The target is a putative Se/S carrier protein-like domain-containing protein from Eubacteriales, possibly just one domain of it, and the binder is an antibody Fv.

Target sequence: MEYYYAGVEIRSHAFILERRLKDEGIKCEITYMPRELMTDLCNLGVRFQHENLRKAIDIIRHLGLPGCKLYKEVVTPDRLYYYDIHV

Starting design: VH: QVQLVQSGAEVKKPGSSVKVSCKASGGYISHSLVSWVRQAPGQGLEWMGWIIPAYGSTNYAQKFQGRVIITADESSNTAYMELNSLKSEDTAVYYCAKTSPVRVGSVIIFDFSILQIWGQGTMVTVSS VL: DIVLTQTPLSLPVSLGDQASISCRSSQSVVDSDGNIYLHWYLQKPGQSPKLLIYKASNRESGVPDRFSGSGSGTDFTLKISRVEAEDLGVYFCSQYTDDETFTFGAGTKLELK

Predicted complex (target, then binder):
Amino acid sequence: MEYYYAGVEIRSHAFILERRLKDEGIKCEITYMPRELMTDLCNLGVRFQHENLRKAIDIIRHLGLPGCKLYKEVVTPDRLYYYDIHV
Amino acid sequence: QVQLVQSGAEVKKPGSSVKVSCKASGGYISHSLVSWVRQAPGQGLEWMGWIIPAYGSTNYAQKFQGRVIITADESSNTAYMELNSLKSEDTAVYYCAKTSPVRVGSVIIFDFSILQIWGQGTMVTVSS
Amino acid sequence: DIVLTQTPLSLPVSLGDQASISCRSSQSVVDSDGNIYLHWYLQKPGQSPKLLIYKASNRESGVPDRFSGSGSGTDFTLKISRVEAEDLGVYFCSQYTDDETFTFGAGTKLELK
């Protein structure tokens, strides 16, 4: 099971990103971020699945939201991993 | 850092149910494994089950299957353990415990096998 | 189900002694990637358990270097080079492997002679 999490520095930027991704046809949702992924105080981000990863990366880069970071989440029976993805 | 704070002690009659809460602060429970472990007086640790709240996934020890229900409310950052059909043998301290992530370079790992943060425990006494 | 057998169940010591506690598993607790899912917890009197050693040999943050863990496969050891009063309590080994369940050893009580 693989999800992607986009974290933001400013709470309103999570809603901007979610709306833009949905406008481009990407299924996504507002979610609580693992606090350990963020150095800032914002606890909200956007979660989406692999299906449109390349398109989502392009959208994130185009928006240029300050401090936006993308993580790949990988779940196994004994571990949960978050991989930092350059955007 | 991360703390788990459990609800207060309870005294129950045989045949009733108990629901213990476990609220996290300083970190979120959504993407971690939260485990429930009990300890009868003078005894060792006995695992009851776990939940991964973000996925709604649960697993229960065979001994408790059918009597225990573990849930979570991500919005309140709280996990719950409900034990039904209480017997005097269920008298114990009930702990919640969770994994904590470790950063290794550009990777964050939640190792589900490692219970790094423990609640203070909740004494549940079952007596007539 | 994996059974963890700890020996001894009670370990009387004097302060300053070296202490050694064994944990043996009924099956390997090493996965196909070589990760070891054997951990040690200390429960001091009146307290919750606290993680001491993870993955057989790694000290948790804040754990003094007089604690060391070793072992592989099914046979694991926790050593304390010089026991201090704060080390007294019950030591538990634990595992979590491909069956997605936790198992604890029965505990070893470290206590003064």

HC and LC mark the antibody's heavy and light chains, each numbered sequentially. All structures and binding outcomes here are predictions from a model, not measurements.

The starting design lays CDR-H3 along the target's edge, with HC Ser106, Ile108, Phe110 and Phe112 making backbone hydrogen bonds to target Asp84, Tyr82, Leu80 and Asp78. CDR-H1 and CDR-H2 reach neighboring strands and a helix, while the light chain gathers around target Pro77, Asp78 and Arg79. Each design mutates the parent, meaning the best design so far.

## Design 1: HC 31 and 106

Q: What does HC H31M+S106K do?

A: Computed binding drops sharply, and the model cannot place the antibody reliably. In the parent, HC His31 hydrogen-bonds to target Tyr5 and rests against Pro34 and Tyr82. Methionine cannot offer the same polar bond. HC Ser106 binds through its backbone, so the lysine's effect is harder to read.

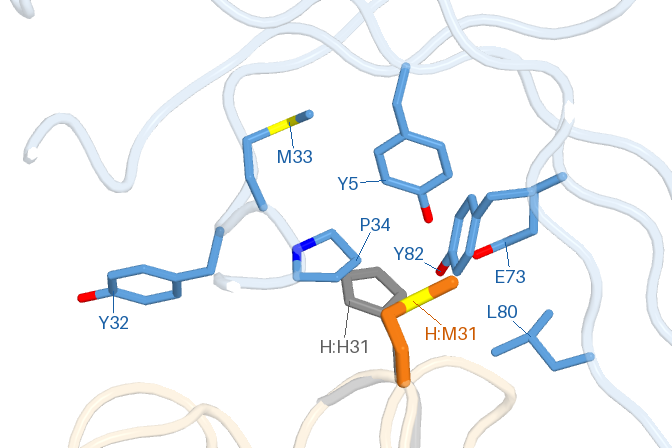
HC H31M overlaid on the parent's pose near target Tyr5, Pro34 and Tyr82, with the old side chain gray, the new orange and the target blue. These views use one predicted model apiece and draw its polar contacts as dashes; the text goes by what most predictions agree on, which may be fewer bonds.

## Design 2: HC 28 and 101

Q: How does HC Y28K+P101N fare?

A: The calculation strongly disfavors it and finds no convincing pose. HC Tyr28 lies against target Arg35 and bonds to Asn43, while HC Pro101 touches Glu36. Lysine might be repelled by the arginine, and losing proline might loosen CDR-H3.

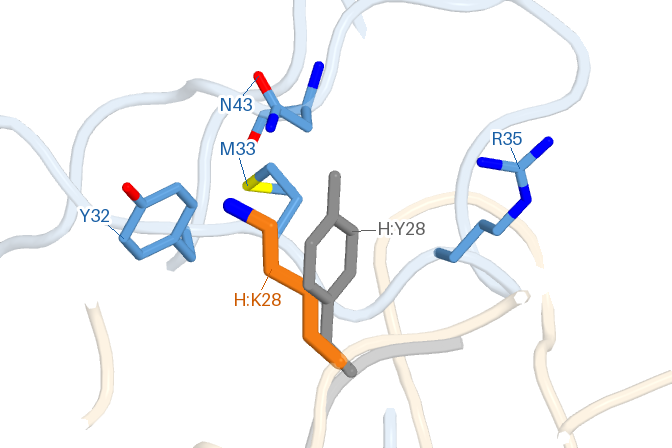
HC Y28K overlaid on the parent's pose near target Arg35 and Asn43.

## Design 3: HC 57 and LC 37

Q: What happens with HC S57T and LC Y37H?

A: The modelled interaction gets stronger, and this becomes the parent. LC His37 keeps tyrosine's hydrogen bond and close contact with target Asp78, using a smaller ring. HC 57 has no lasting target contact either way.

Elsewhere, HC Lys98 gains a salt bridge to target Glu36, HC Glu74 meets Tyr32, and HC Tyr55 trades Tyr3 for Leu80. HC Arg103 loses its bond to target Glu36, and HC Ile108 leaves Tyr82. The benefit may be indirect, and neither mutation can take sole credit.

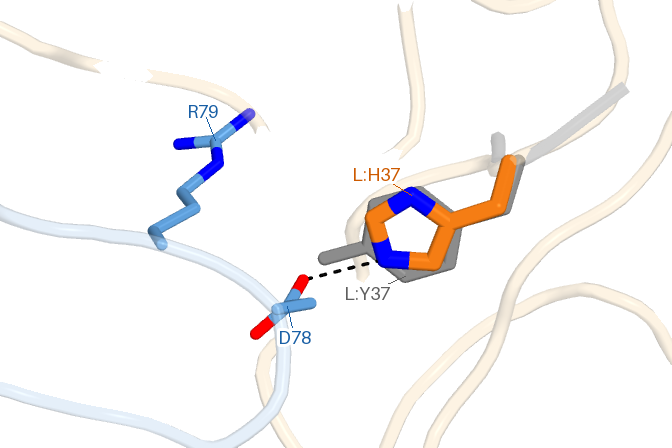
LC Y37H beside target Asp78 and Arg79.

## Design 4: HC 28 and 55, LC 31

Q: Where does HC Y28N+Y55T with LC D31E lead?

A: Computed binding goes down a long way, and the pose moves. HC Tyr28, hydrogen-bonded to target Arg35 in this parent, gives way to an asparagine that contacts Met33 and Pro34 instead. HC Thr55 loses tyrosine's bond to target Glu73 and its contact with Leu80, probably for lack of reach. LC Glu31 remains acidic and only grazes target Asp78.

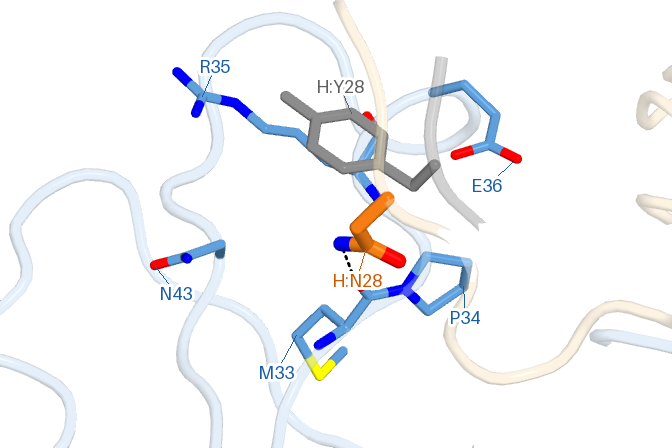
HC Y28N with target Met33, Pro34 and Arg35.

## Design 5: HC 28, 107 and 112

Q: What comes of HC Y28T+V107S+F112W?

A: By the model, it is far less likely to bind, and its placement is uncertain. Threonine removes the ring beside target Arg35, and serine removes a nonpolar contact with target Tyr81 and Tyr83. Tryptophan enlarges the ring over target Asp78, Arg79 and Leu80. These effects cannot be separated here.

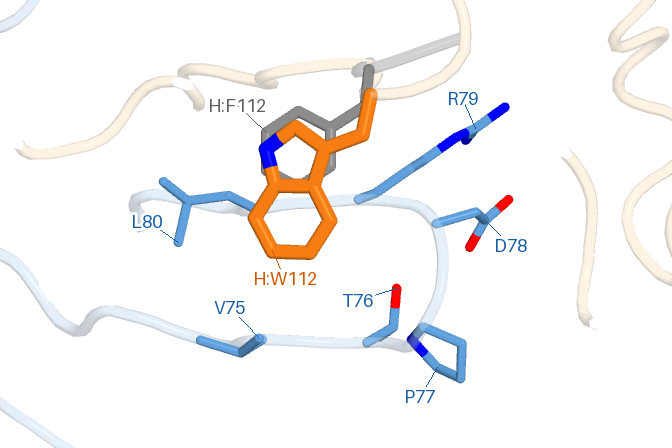
HC F112W beside target residues Val75 to Leu80.

## Design 6: HC 28 and 30, LC 96

Q: How about HC Y28F+S30A with LC Y96P?

A: The modelled interaction gets much weaker, with no dependable pose. All three mutations remove a hydroxyl. In the parent, HC Tyr28 hydrogen-bonds to target Arg35 and LC Tyr96 to the backbone of Pro77, whereas HC Ser30 only brushes Tyr32. Losing those bonds could matter, as could a proline reshaping CDR-L3.

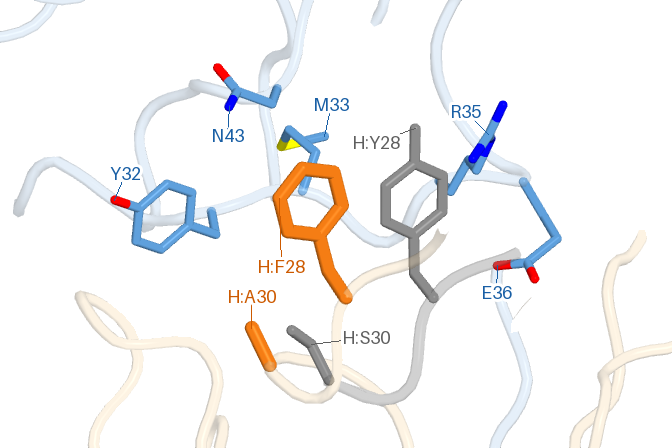
HC Y28F+S30A near target Tyr32 and Arg35.

## Design 7: HC 55 and 112, LC 55

Q: What is the effect of HC Y55A+F112Q and LC K55I?

A: It is heavily disfavored by the calculation, which settles on no clear arrangement. Isoleucine removes a positive charge near target Arg79, which ought to ease repulsion. But alanine cannot bond to target Glu73, and glutamine replaces the ring covering Asp78 to Leu80. Those losses plausibly outweigh any relief.

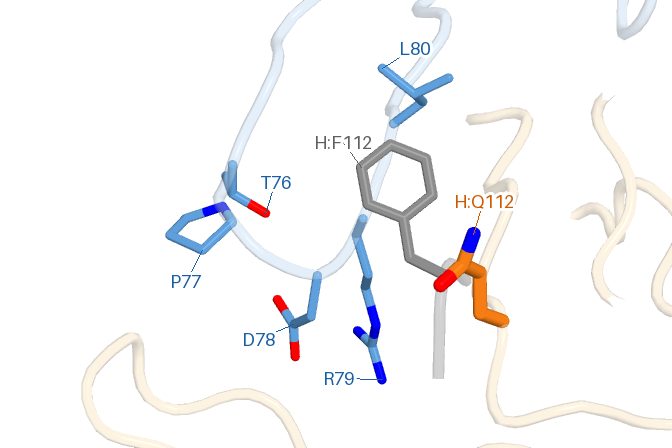
HC F112Q near target Asp78, Arg79 and Leu80.

## Design 8: HC 28 and 101

Q: What does the model make of HC Y28W+P101R?

A: Computed binding falls steeply, and the docking is unreliable. Tryptophan keeps an aromatic face for target Arg35 but changes its shape and drops the hydroxyl. Arginine might seem a match for target Glu36, yet it replaces a compact, rigid proline nestled against Glu36 and Leu37.

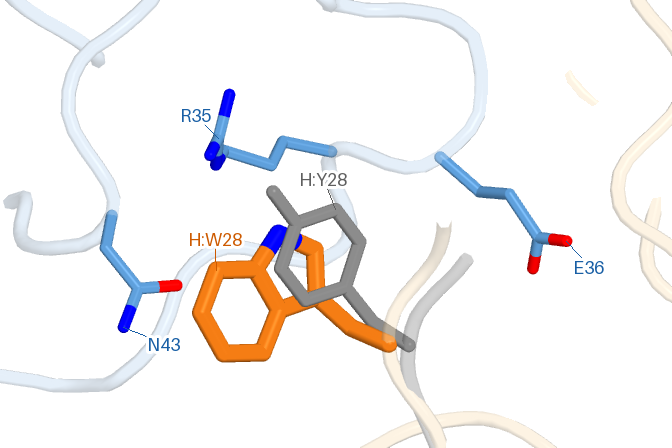
HC Y28W overlaid on the parent's pose near target Arg35, Glu36 and Asn43.

## Design 9: HC 116, LC 30 and 56

Q: What follows from HC Q116N and LC V30L+A56V?

A: This design is much less likely to bind, by the model. None of these positions holds a steady target contact before or after, and HC Tyr28 even gains one with target Asn43. The contacts do not explain the result, though altered support for the loops is possible.

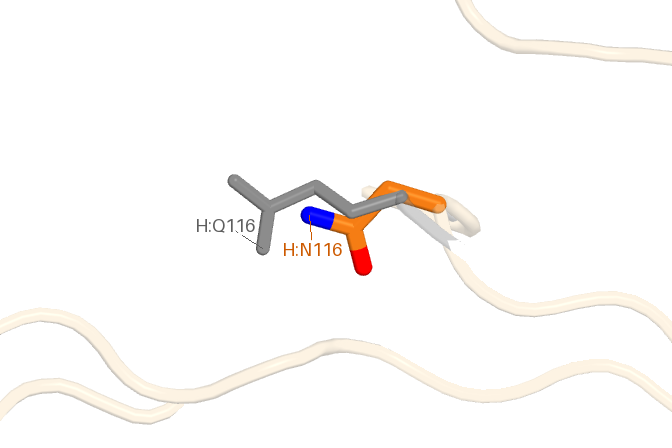
HC Q116N, with no target residue close enough to draw.

## Design 10: HC 31, 108 and 112

Q: How does HC H31R+I108L+F112W compare?

A: Computed binding goes up, making this the new parent, with HC S57T and LC Y37H retained. HC Arg31 keeps the hydrogen bond to target Tyr5, adds one to Tyr82 and reaches Leu80. HC Leu108 exchanges target Leu37 and Met38 for Glu36 and Tyr82. HC Trp112 extends the ring's coverage to target Val75 and Pro77. Both 108 and 112 keep their backbone bonds.

Broader coverage plausibly compensates for lost contacts, including the HC Lys98 salt bridge, though no mutation is tested alone. F112W also appeared in design 5, so its companions evidently matter.

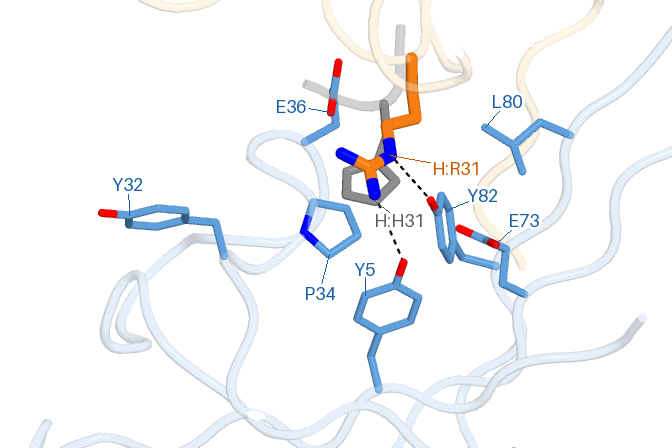
HC H31R among target Tyr5, Pro34, Leu80 and Tyr82.

## Design 11: HC 55 and 111

Q: What happens with HC Y55H+D111F?

A: The modelled interaction weakens greatly, leaving the pose in doubt. Histidine may be too short to replace tyrosine's bond to target Glu73. Phenylalanine could lie against target Arg79, but cannot form the salt bridge that HC Asp111 makes there.

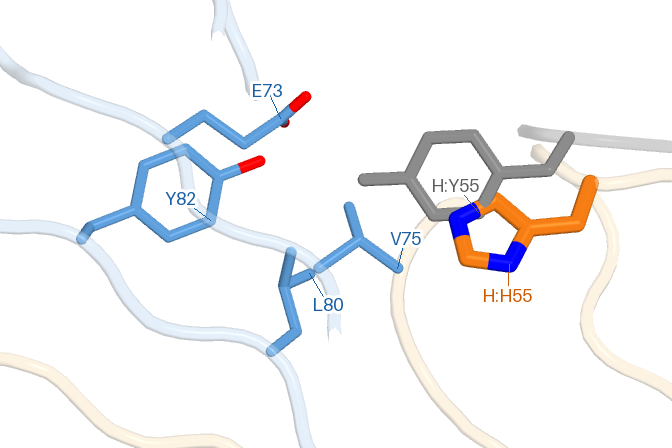
HC Y55H near target Glu73 and Val75.

## Design 12: HC 31 and 103

Q: How does HC R31Y+R103D turn out?

A: The calculation disfavors it by a wide margin, and the antibody shifts. HC Tyr31 still touches target Pro34 and Leu80 but loses the bonds to Tyr5 and Tyr82. Reversing the charge at HC 103 breaks this parent's salt bridge to target Asp84. Both polar losses probably contribute.

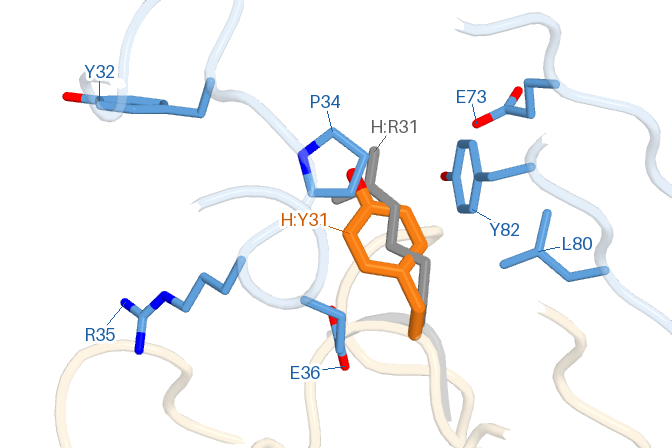
HC R31Y near target Pro34, Leu80 and Tyr82.

## Design 13: HC 101 and 109

Q: What does HC P101K+I109W bring?

A: A large fall in computed binding. HC Lys101 gains a hydrogen bond to the backbone of target Glu36, and HC Trp109 meets Tyr81 as isoleucine did. However, HC Arg103 loses target Asp84, HC Val107 loses Tyr81, and HC Trp112 loses Pro77. The larger side chains may disturb the fit of the whole loop.

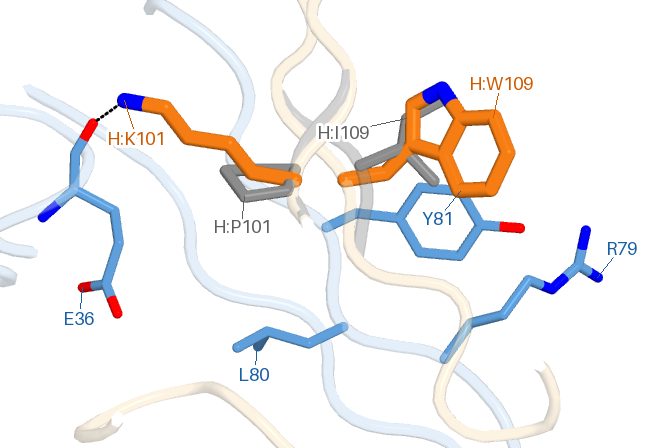
HC P101K+I109W with target Glu36 and Tyr81.

## Design 14: HC 31 and 108

Q: What is the outcome of HC R31D+L108Y?

A: Binding becomes far less likely in the model, with no trustworthy pose. Aspartate reverses arginine's charge and probably lacks the reach for its bonds to target Tyr5 and Tyr82. Tyrosine may crowd the space leucine fills between target Glu36 and Tyr82.

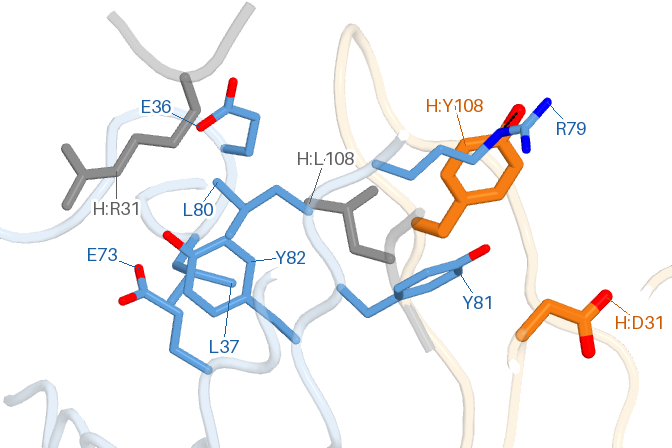
HC R31D+L108Y near target Glu36, Leu80 and Tyr82.

## Design 15: HC 106 and 108, LC 96

Q: What about HC S106T+L108I with LC Y96F?

A: Computed binding goes down. HC Thr106 loses the backbone bond to target Asp84, perhaps because its branched side chain fits less easily. HC Ile108 keeps its backbone bond but turns toward target Leu37. LC Phe96 still touches target Asp78 but lacks the hydroxyl to bond with Pro77.

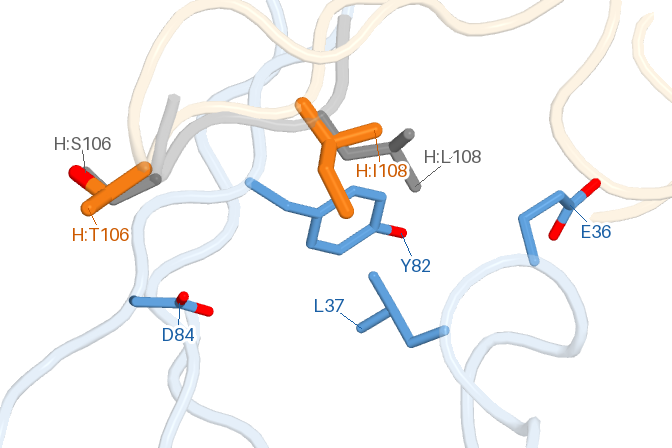
HC S106T+L108I with target Leu37, Tyr82 and Asp84.

## The resulting design

Design 10 is the best overall, carrying HC H31R+S57T+I108L+F112W and LC Y37H. It is predicted to bind better than the start, with a confidently modelled interface.

Final design: VH: QVQLVQSGAEVKKPGSSVKVSCKASGGYISRSLVSWVRQAPGQGLEWMGWIIPAYGTTNYAQKFQGRVIITADESSNTAYMELNSLKSEDTAVYYCAKTSPVRVGSVLIFDWSILQIWGQGTMVTVSS VL: DIVLTQTPLSLPVSLGDQASISCRSSQSVVDSDGNIHLHWYLQKPGQSPKLLIYKASNRESGVPDRFSGSGSGTDFTLKISRVEAEDLGVYFCSQYTDDETFTFGAGTKLELK

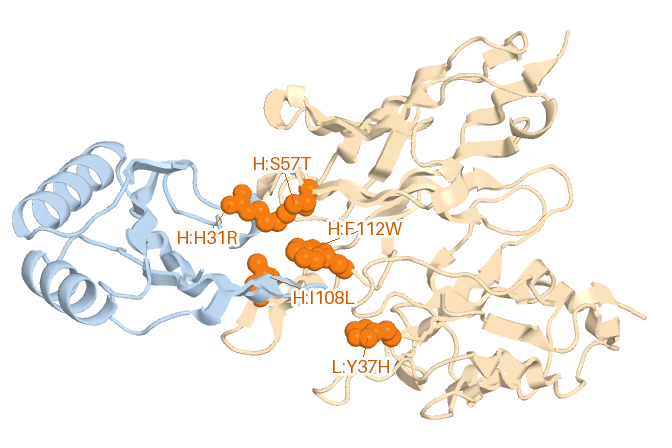
The whole final complex, with the target pale blue, the binder pale orange and side chains that differ from the start as orange spheres.

## What this target wants

Because mutations came in groups, single-position preferences are inferences. The predictions favor a CDR-H3 that pairs its backbone with target Asp78, Leu80, Tyr82 and Asp84. Along it they favor serine at HC 106, aliphatic side chains at 107 to 109 (leucine at 108), and aromatic rings at 110 and 112 (tryptophan at 112). HC Arg103 and Asp111 supply opposite charges for target Asp84 and Arg79.

Around that core, the model favors a long hydrogen-bond donor at HC 31 for target Tyr5 and Tyr82, tyrosine at HC 28 for Arg35, and tyrosine at HC 55 for Glu73. Polar rings at LC 37 and 96 suit target Asp78 and Pro77.

The predictions argue against replacing HC Tyr28, Tyr55 or Pro101, since every design that does so fares much worse. They also caution against reversing paired charges, stripping bonded hydroxyls, adding bulk at HC 108 or 109, and assuming that loop residues away from the target are free to change.